The target is the type II secretion system pilot lipoprotein GspS-beta from Vibrio.

Target sequence: MNKLLIALGLTTVLFGCSSSHSDQDEQLTLLAANRANIIQSKLPVKSGPLSIMRASSNGKIIELMMIYNETAPGAKPIQVILNHSIKQYCLQADTKANLDAGINYRIKMRNSRGQLMIDQLLTKATCKKSS

Starting binder sequence: QQEEEEEEKIFLQLELQQLQEKFQKLQEKKKELKKKIKQGGGKESRKLYQEYQKAAQIQQLVKFLLVALILHIDGSSSSSSSSD

Structure prediction before any mutation:
Amino acid sequence: MNKLLIALGLTTVLFGCSSSHSDQDEQLTLLAANRANIIQSKLPVKSGPLSIMRASSNGKIIELMMIYNETAPGAKPIQVILNHSIKQYCLQADTKANLDAGINYRIKMRNSRGQLMIDQLLTKATCKKSS
Amino acid sequence: QQEEEEEEKIFLQLELQQLQEKFQKLQEKKKELKKKIKQGGGKESRKLYQEYQKAAQIQQLVKFLLVALILHIDGSSSSSSSSD
């Protein structure tokens, strides 16, 4: 009798409790994946020396992979491009909303030879420093 | 060679104008959707929110492209000013 009631009580509690914690993390993971898929549907794109090639997600992180052609005439150093892009990205209200919710970004930039030059995690703390 | 550089600058300026127009159109679409979301409710609000998020993600992508293009154009035109 008591052992059966304890088992039923545990089952009922699991139904109630599981919706409060793991549900939020699962929702953020699904949101990051959906938003990455939206971006991916528009890729690849190119503007001047910058190409954006892939968008994907890893947990609550939206990952972007880019190629920067540093050999183009007048091309700025890749770190200059990254720094200005982060500054402008952090100013967007939609970026702030994602970071506040717990979704982060990872920006990967390769040079024209395919070498990984930048692997930058963009967080709420990153945007506080650039403001 | 100078004619090719001039043609590329014209092309880059046209690309810049097109990206700026796309950014502005997405901003206007987001404002319109946000207004409709505030006025509507229920199932219509969820569909409108999905459209808002699609426009927002595309606009963030366009912003990234704009920054890169603006810096490229400025770098090409400001090479002589670095002689100060």
């Amino acid at each position: 009798m008591n052992k059966l009631l304890i088992a039923l009580g545990l089952t009922t509690v699991l139904f109630g409790c599981s919706s409060s914690h793991s549900d939020q993390d699962e929702q953020l993971t699904l949101l990051a994946a959906n938003r990455a898929n939206i971006i991916q549907s528009k890729l690849p794109v190119k503007s001047g020396p910058l190409s954006i090639m892939r968008a994907s997600s890893n947990g609550k992180i939206i990952e972007l992979m880019m190629i920067y052609n540093e050999t183009a005439p007048g091309a700025k150093p890749i770190q200059v491009i990254l720094n200005h892009s982060i500054k402008q990205y952090c100013l967007q209200a939609d970026t702030k909303a994602n970071l506040d919710a717990g979704i982060n970004y990872r920006i990967k930039m390769r040079n024209s030879r395919g070498q990984l030059m930048i692997d930058q995690l963009l967080t709420k703390a990153t945007c506080k420093k650039s403001s | 060679q100078q004619e090719e550089e001039e043609e590329e600058k014209i092309f880059l300026q046209l690309e810049l104008q097109q990206l700026q127009e796309k950014f502005q159109k997405l901003q206007e679409k987001k404002k319109e959707l946000k207004k409709k979301i505030k006025q509507g409710g229920g199932k219509e609000s969820r569909k409108l929110y999905q459209e808002y998020q699609k426009a927002a993600q595309i606009q963030q992508l366009v912003k990234f492209l704009l920054v890169a293009l603006i810096l490229h154009i400025d770098g090409s035109s400001s090479s002589s000013s670095s002689s100060d």

All the structures and outcomes here are computed predictions, and none has been measured.

## Trial 1

Q: What does F64Q, in the binder's second helix, do to the starting design?

A: It is predicted to bind better and becomes the working design. F64 lies against target I52, M66, S85, Y89 and I107. Glutamine gives up I107 but keeps the other neighbours, adding hydrogen bonds to S85 and Y89. Binder Q60 also shifts its hydrogen bond from target T95 to Y89. An amide may suit this pocket because hydroxyl groups sit among its nonpolar side chains.

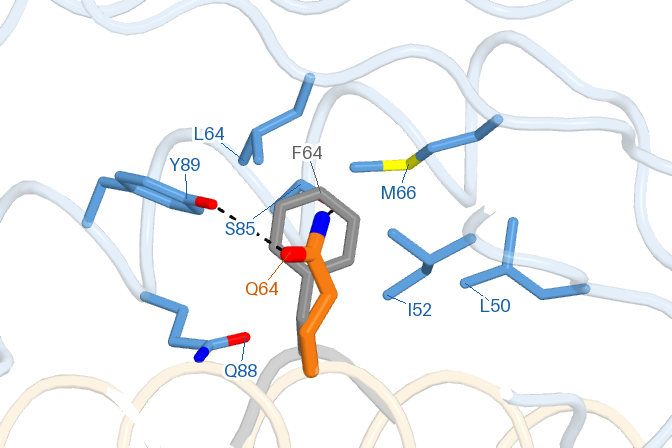
F64Q among target I52, M66, S85 and Y89, with the old side chain gray, the new one orange and target residues blue. Each close-up shows one of several predicted models, with close polar atoms joined by dashes; the text goes by what most predictions agree on, which may be fewer bonds.

## Trial 2

Q: How does L65F, at the next position along, compare?

A: It scores about level with the working design and is not kept. L65 touches target V45, S47 and I52, with a backbone hydrogen bond to S47. Phenylalanine also reaches K46 and L50, but that bond disappears, and binder L61 loses touch with target V45. The gains and losses may cancel.

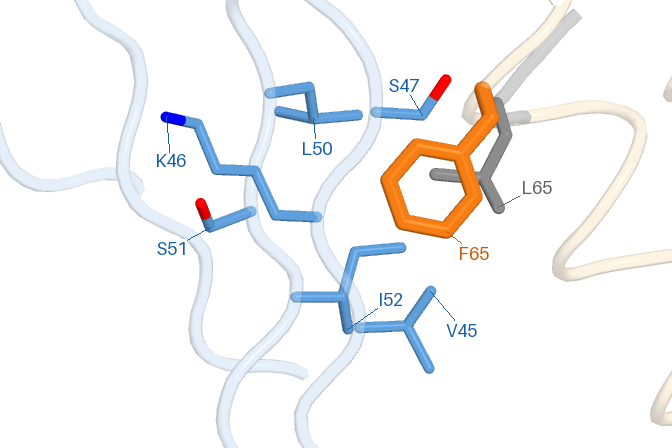
L65F beside target V45, K46, S47, L50 and I52.

## Trial 3

Q: What comes of K63Q+L65F+H72T, all in the second helix?

A: The variant is superior by the score, and all three edits carry forward. K63 rests against target Q88 and Q92, whereas glutamine hydrogen-bonds to Q88. F65 spreads over the same target strands as in the previous trial. T72 keeps the histidine's contact with target P49 and adds G74. Since L65F alone makes little difference, the gain probably involves one of the other edits or the combination.

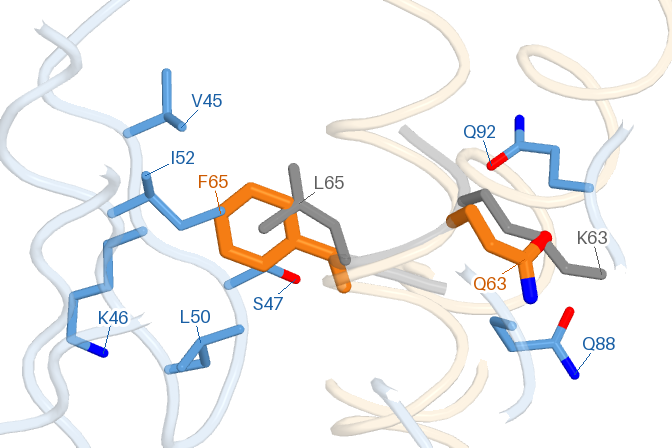
L65F and K63Q with target V45, L50, I52, Q88 and Q92.

## Trial 4

Q: How does the binder fare with Y52E, earlier in that helix?

A: It is a far poorer predicted binder, so tyrosine stays. Y52 lies against target D94 and hydrogen-bonds to it. The variant cannot be placed reliably on the target, leaving its contacts unknown. Glutamate would remove a hydrogen-bond donor and put one negative charge beside another, a likely cause.

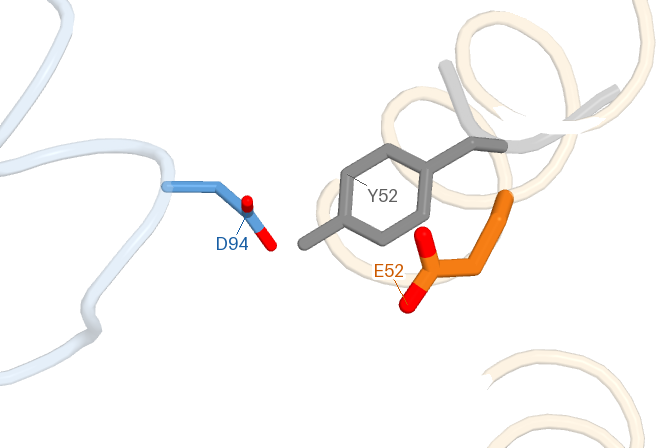
Y52E laid onto the earlier design's pose, near target D94.

## Trial 5

Q: What is the effect of Q60R+F65Y in the second helix?

A: The pair scores far below the working design and is dropped. Q60 hydrogen-bonds to target Y89 and touches T95, while F65 covers a patch that includes target V45, L50 and I52. No dependable model of the new complex emerges. A long charged side chain at 60 or an added hydroxyl at 65 could be hard to accommodate, but their effects cannot be separated.

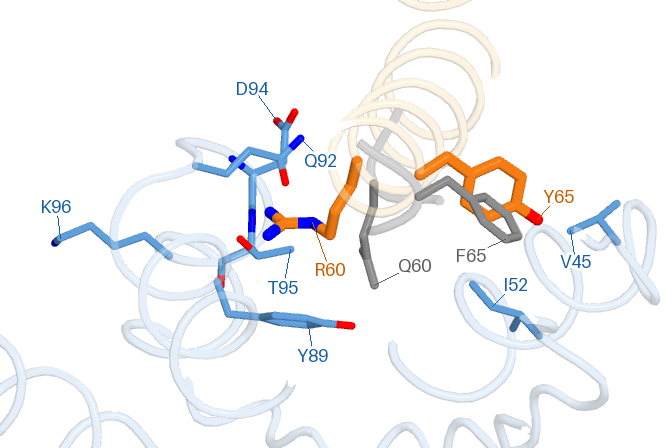
Q60R+F65Y overlaid on the earlier pose, with target V45, I52, Y89 and T95.

## Trial 6

Q: Does K30R, in the binder's first helix, change the prediction?

A: Yes, it is predicted to bind worse, and lysine stays. Both side chains form a salt bridge with target D94. With arginine, however, binder Y52 loses its hydrogen bond to D94, binder A56 loses contact with it, and binder Y49 no longer bonds to target R35. The bulkier charged group may disturb this cluster.

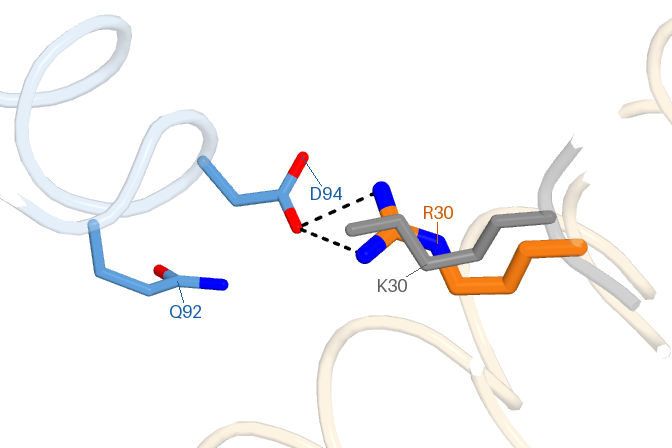
K30R near target Q92 and D94.

## Trial 7

Q: What happens with F65R in the second helix?

A: It is predicted to destabilize the complex greatly and is discarded. Arginine retains the ring's contacts with target V45 and S47 but loses K46, L50 and I52. The hydrogen bond from binder E15 to target S47 also goes. A charged tip appears to be a poor replacement for a ring on this largely nonpolar patch.

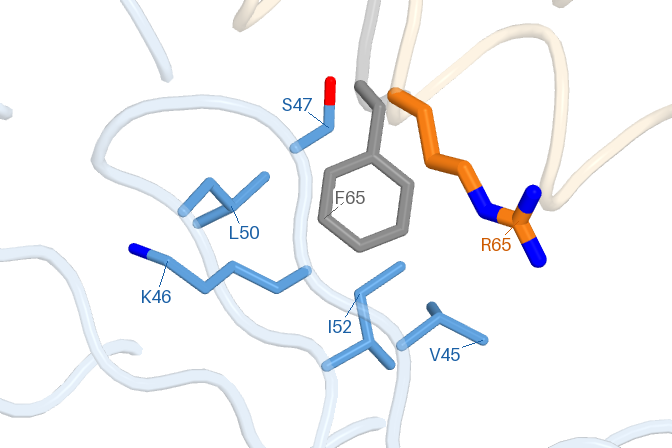
F65R with target V45, K46, S47, L50 and I52.

## Trial 8

Q: Where does Q57N+F65V, in the same helix, leave the design?

A: It is inferior by the score, and neither edit is kept. Both shorten a side chain. N57 still meets target I38 and I39 but, unlike glutamine, misses R35. V65 keeps the phenylalanine's partners except target K46. Reduced reach could explain the decline, though either edit might be responsible.

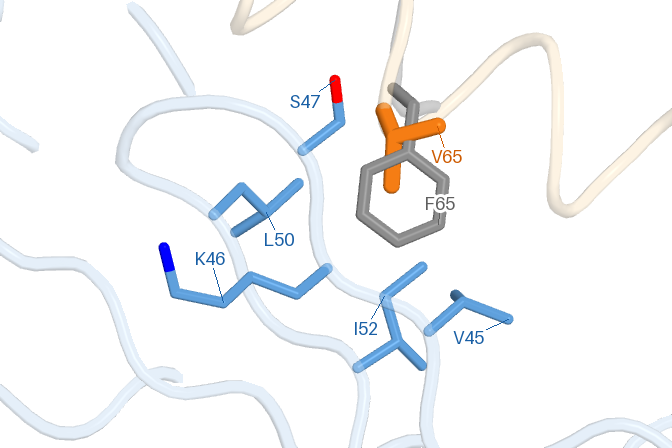
F65V against target V45, K46, S47, L50 and I52.

## Trial 9

Q: What does L12H do in the first helix?

A: The variant scores below the working design, so leucine remains. Either residue only grazes target G48, and the contacts do not explain the difference.

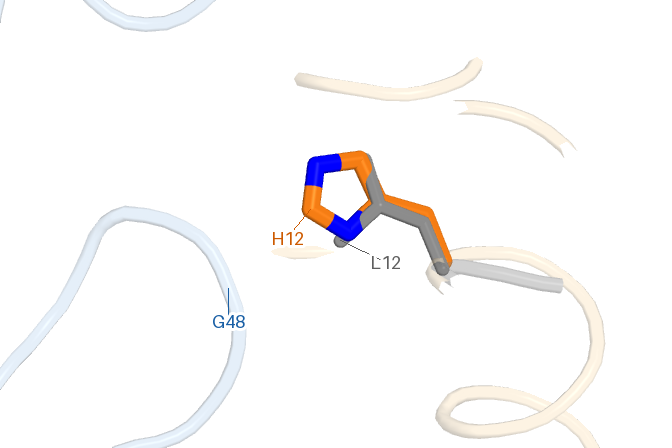
L12H near target G48.

## Trial 10

Q: How does F65D, in the second helix, perform?

A: It is predicted to bind much worse and is set aside. The ring's contacts along target V45 to S47 and with L50 and I52 have no counterpart to inspect, because the variant's position is uncertain. Aspartate is short and costly to strip of water. Together with F65R, this suggests that the patch disfavors charge of either sign.

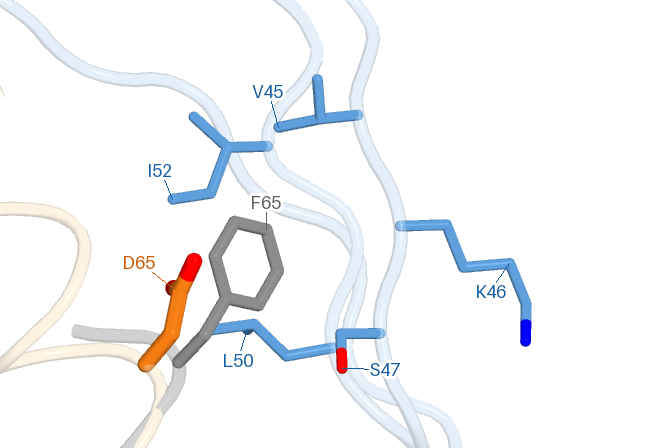
F65D placed on the earlier pose, beside target V45, S47, L50 and I52.

## Trial 11

Q: What follows from L61K+L71M, both in the second helix?

A: The pair is far inferior by the score, and both leucines stay. L61 nestles among target I39, L43 and I52, while L71 meets target I81 and H84. The variant yields no trustworthy complex. Burying lysine among nonpolar residues seems the likelier problem, since methionine is a mild substitution, but neither edit is tested alone.

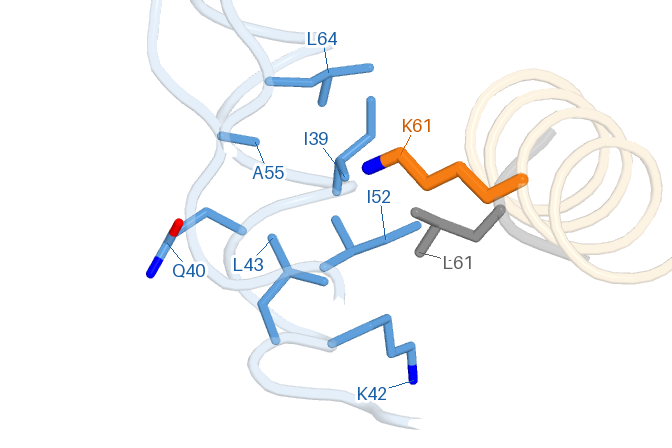
L61K superimposed on the earlier pose, among target I39, L43 and I52.

## Trial 12

Q: What is the result of E15N in the first helix?

A: It makes a much poorer predicted binder and is not adopted. E15 hydrogen-bonds to target S47, and with asparagine the binder has no convincing placement. The shorter, uncharged side chain may fail to make that bond, although one contact may not account for so large a change.

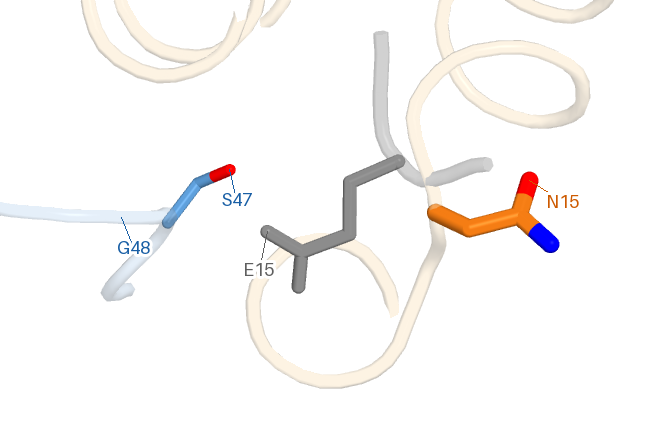
E15N laid onto the earlier pose, near target S47 and G48.

## Trial 13

Q: How does Q60F+S76L, in the second helix, compare?

A: It is predicted to stabilize the complex, and both edits join the working design. F60 gives up the glutamine's hydrogen bond to target Y89 but still touches Y89 and T95, and extends to target I39, L64 and Y105. L76 rests on target P73 and G74, which serine hardly reaches.

Nearby, binder D74 gains contact with target K76. Binder Q64 switches its hydrogen bond from target S85 to Y89 and leaves L50 and M66. Added nonpolar contact plausibly helps, but the credit cannot be assigned to either edit.

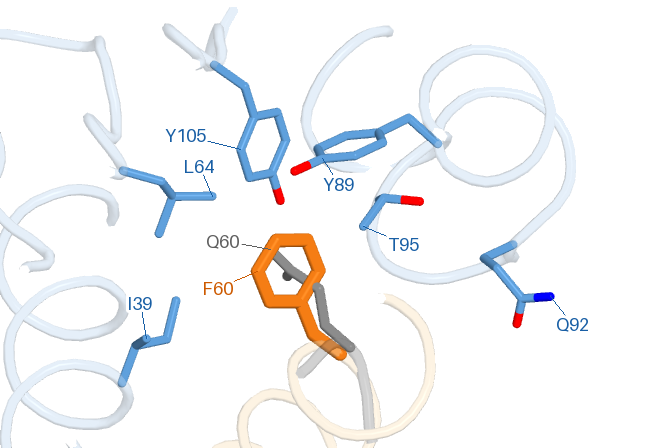
Q60F among target I39, L64, Y89, T95 and Y105.

## Trial 14

Q: What does F60H+Q63M do in that helix?

A: Predicted binding is about the same, and the working design stands. Histidine loses target I39 and L64 but keeps T95 and Y105 and hydrogen-bonds to Y89. Q63, which in the working design hydrogen-bonds to target Q92, gives way to a methionine lying against Q88, Y89 and Q92. Polar and nonpolar contacts may be trading evenly across the two sites.

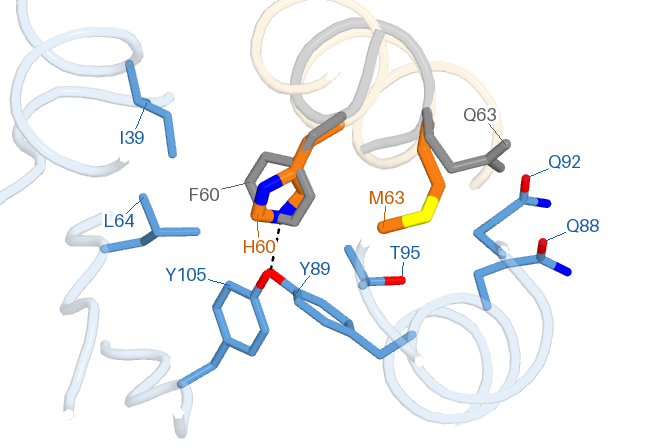
F60H+Q63M with target I39, Q88, Y89, Q92 and Y105.

## Trial 15

Q: What is the effect of D74E, late in the second helix?

A: The score hardly moves, and aspartate is retained. D74 forms a salt bridge with target K76, whereas the longer glutamate only brushes it. That bridge therefore seems to contribute little.

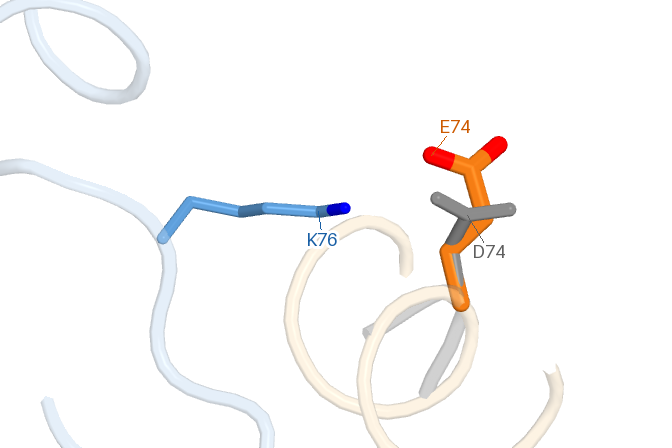
D74E beside target K76.

## Trial 16

Q: How does K30H+T72F+D74W, spanning both helices, fare?

A: It is predicted to bind far worse, and none of the edits is kept. They replace the partners of target D94 (binder K30), P49 and G74 (binder T72), and K76 (binder D74). The new arrangement is too uncertain to read. Losing the charge at 30 or crowding the target's loops with large rings could each contribute.

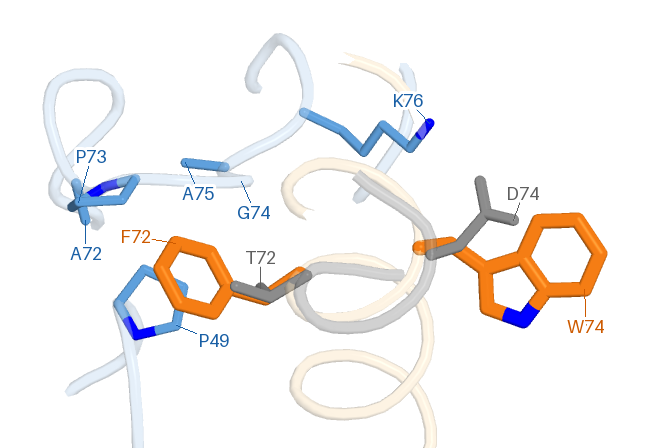
T72F and D74W overlaid on the earlier pose, near target P49, G74 and K76.

## Trial 17

Q: What comes of F60H+S80I, in the second helix and the tail beyond it?

A: The variant is an equally good predicted binder, or nearly so, and is not carried forward. H60 again trades target I39 and L64 for a hydrogen bond to Y89. Neither residue at binder position 80 touches the target consistently. This strengthens the inference that either ring can serve at 60.

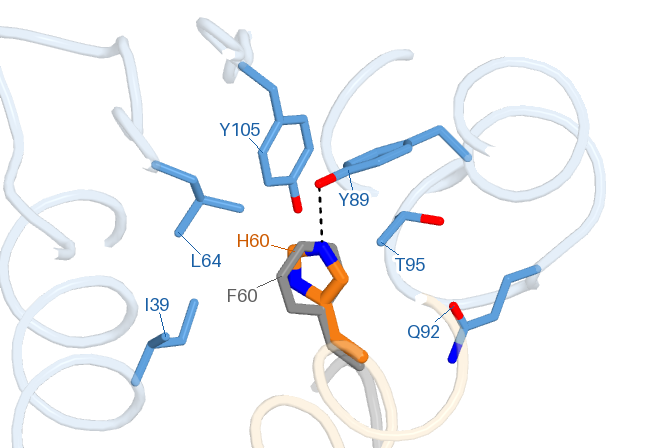
F60H among target I39, L64, Y89, T95 and Y105.

## Trial 18

Q: What does I58S do in the second helix?

A: It leaves predicted stability essentially unchanged, and isoleucine stays. I58 leans on target K42, and serine keeps that contact while adding a hydrogen bond. The bond may make up for the lost nonpolar surface.

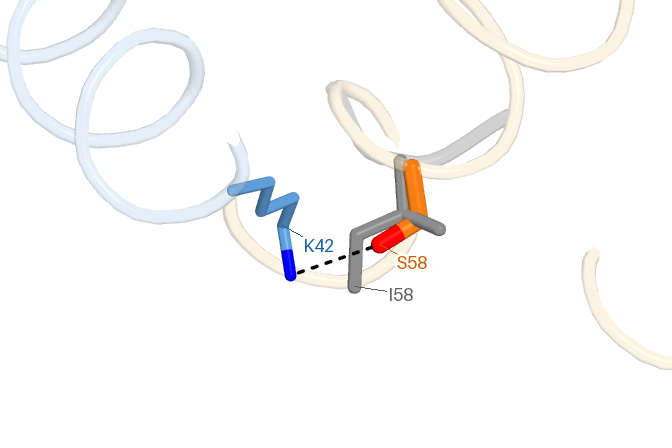
I58S beside target K42.

## Trial 19

Q: How does V67I, in the same helix, compare?

A: It scores on a par with the working design and is not kept. Both residues touch target H84 and Q88, so the extra carbon finds no new partner. Binder Q64 regains its hydrogen bond to target S85, without evident benefit.

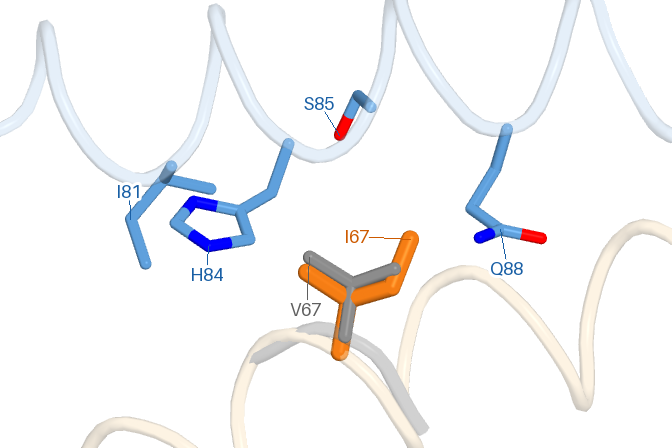
V67I with target I81, H84, S85 and Q88.

## What the target favors

The best design overall carries Q60F+K63Q+F64Q+L65F+H72T+S76L. It is predicted to bind far better than the starting design, with a confidently modelled interface.

Final binder sequence: QQEEEEEEKIFLQLELQQLQEKFQKLQEKKKELKKKIKQGGGKESRKLYQEYQKAAQIQFLVQQFLVALILTIDGLSSSSSSSD

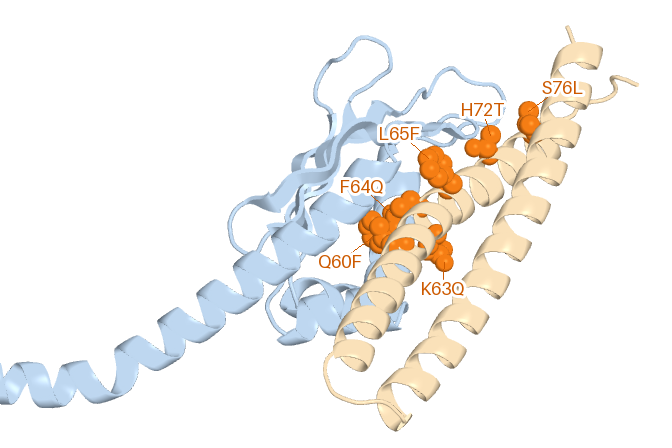
The final complex, with the target pale blue, the binder pale orange and the side chains that differ from the start as orange spheres.

The binder's second helix carries most of the interface. The predictions favor a nonpolar core there, with leucine at 61 against target I39, L43 and I52, and phenylalanine or leucine at 65 over target V45 and I52. Position 60 accepts phenylalanine or histidine beside target Y89 and Y105. At 64, glutamine is preferred to phenylalanine, probably because it can bond to target S85 or Y89.

Around this core, the predictions favor keeping binder E15 for target S47, and binder K30 and Y52 for target D94. Binder L12 is preferred to histidine for reasons that remain unclear. Binder Q63, T72 and L76 belong to improved variants, though their individual worth is unknown. Positions 58, 67, 74 and 80 tolerate S, I, E and I, respectively.

The clearest things to avoid are a charge at 65, glutamate at 52, asparagine at 15 and arginine at 30. Positive charge at 60 or 61, shorter side chains at 57 and 65, and large rings at 72 and 74 are also suspect, but that evidence comes only from combined edits.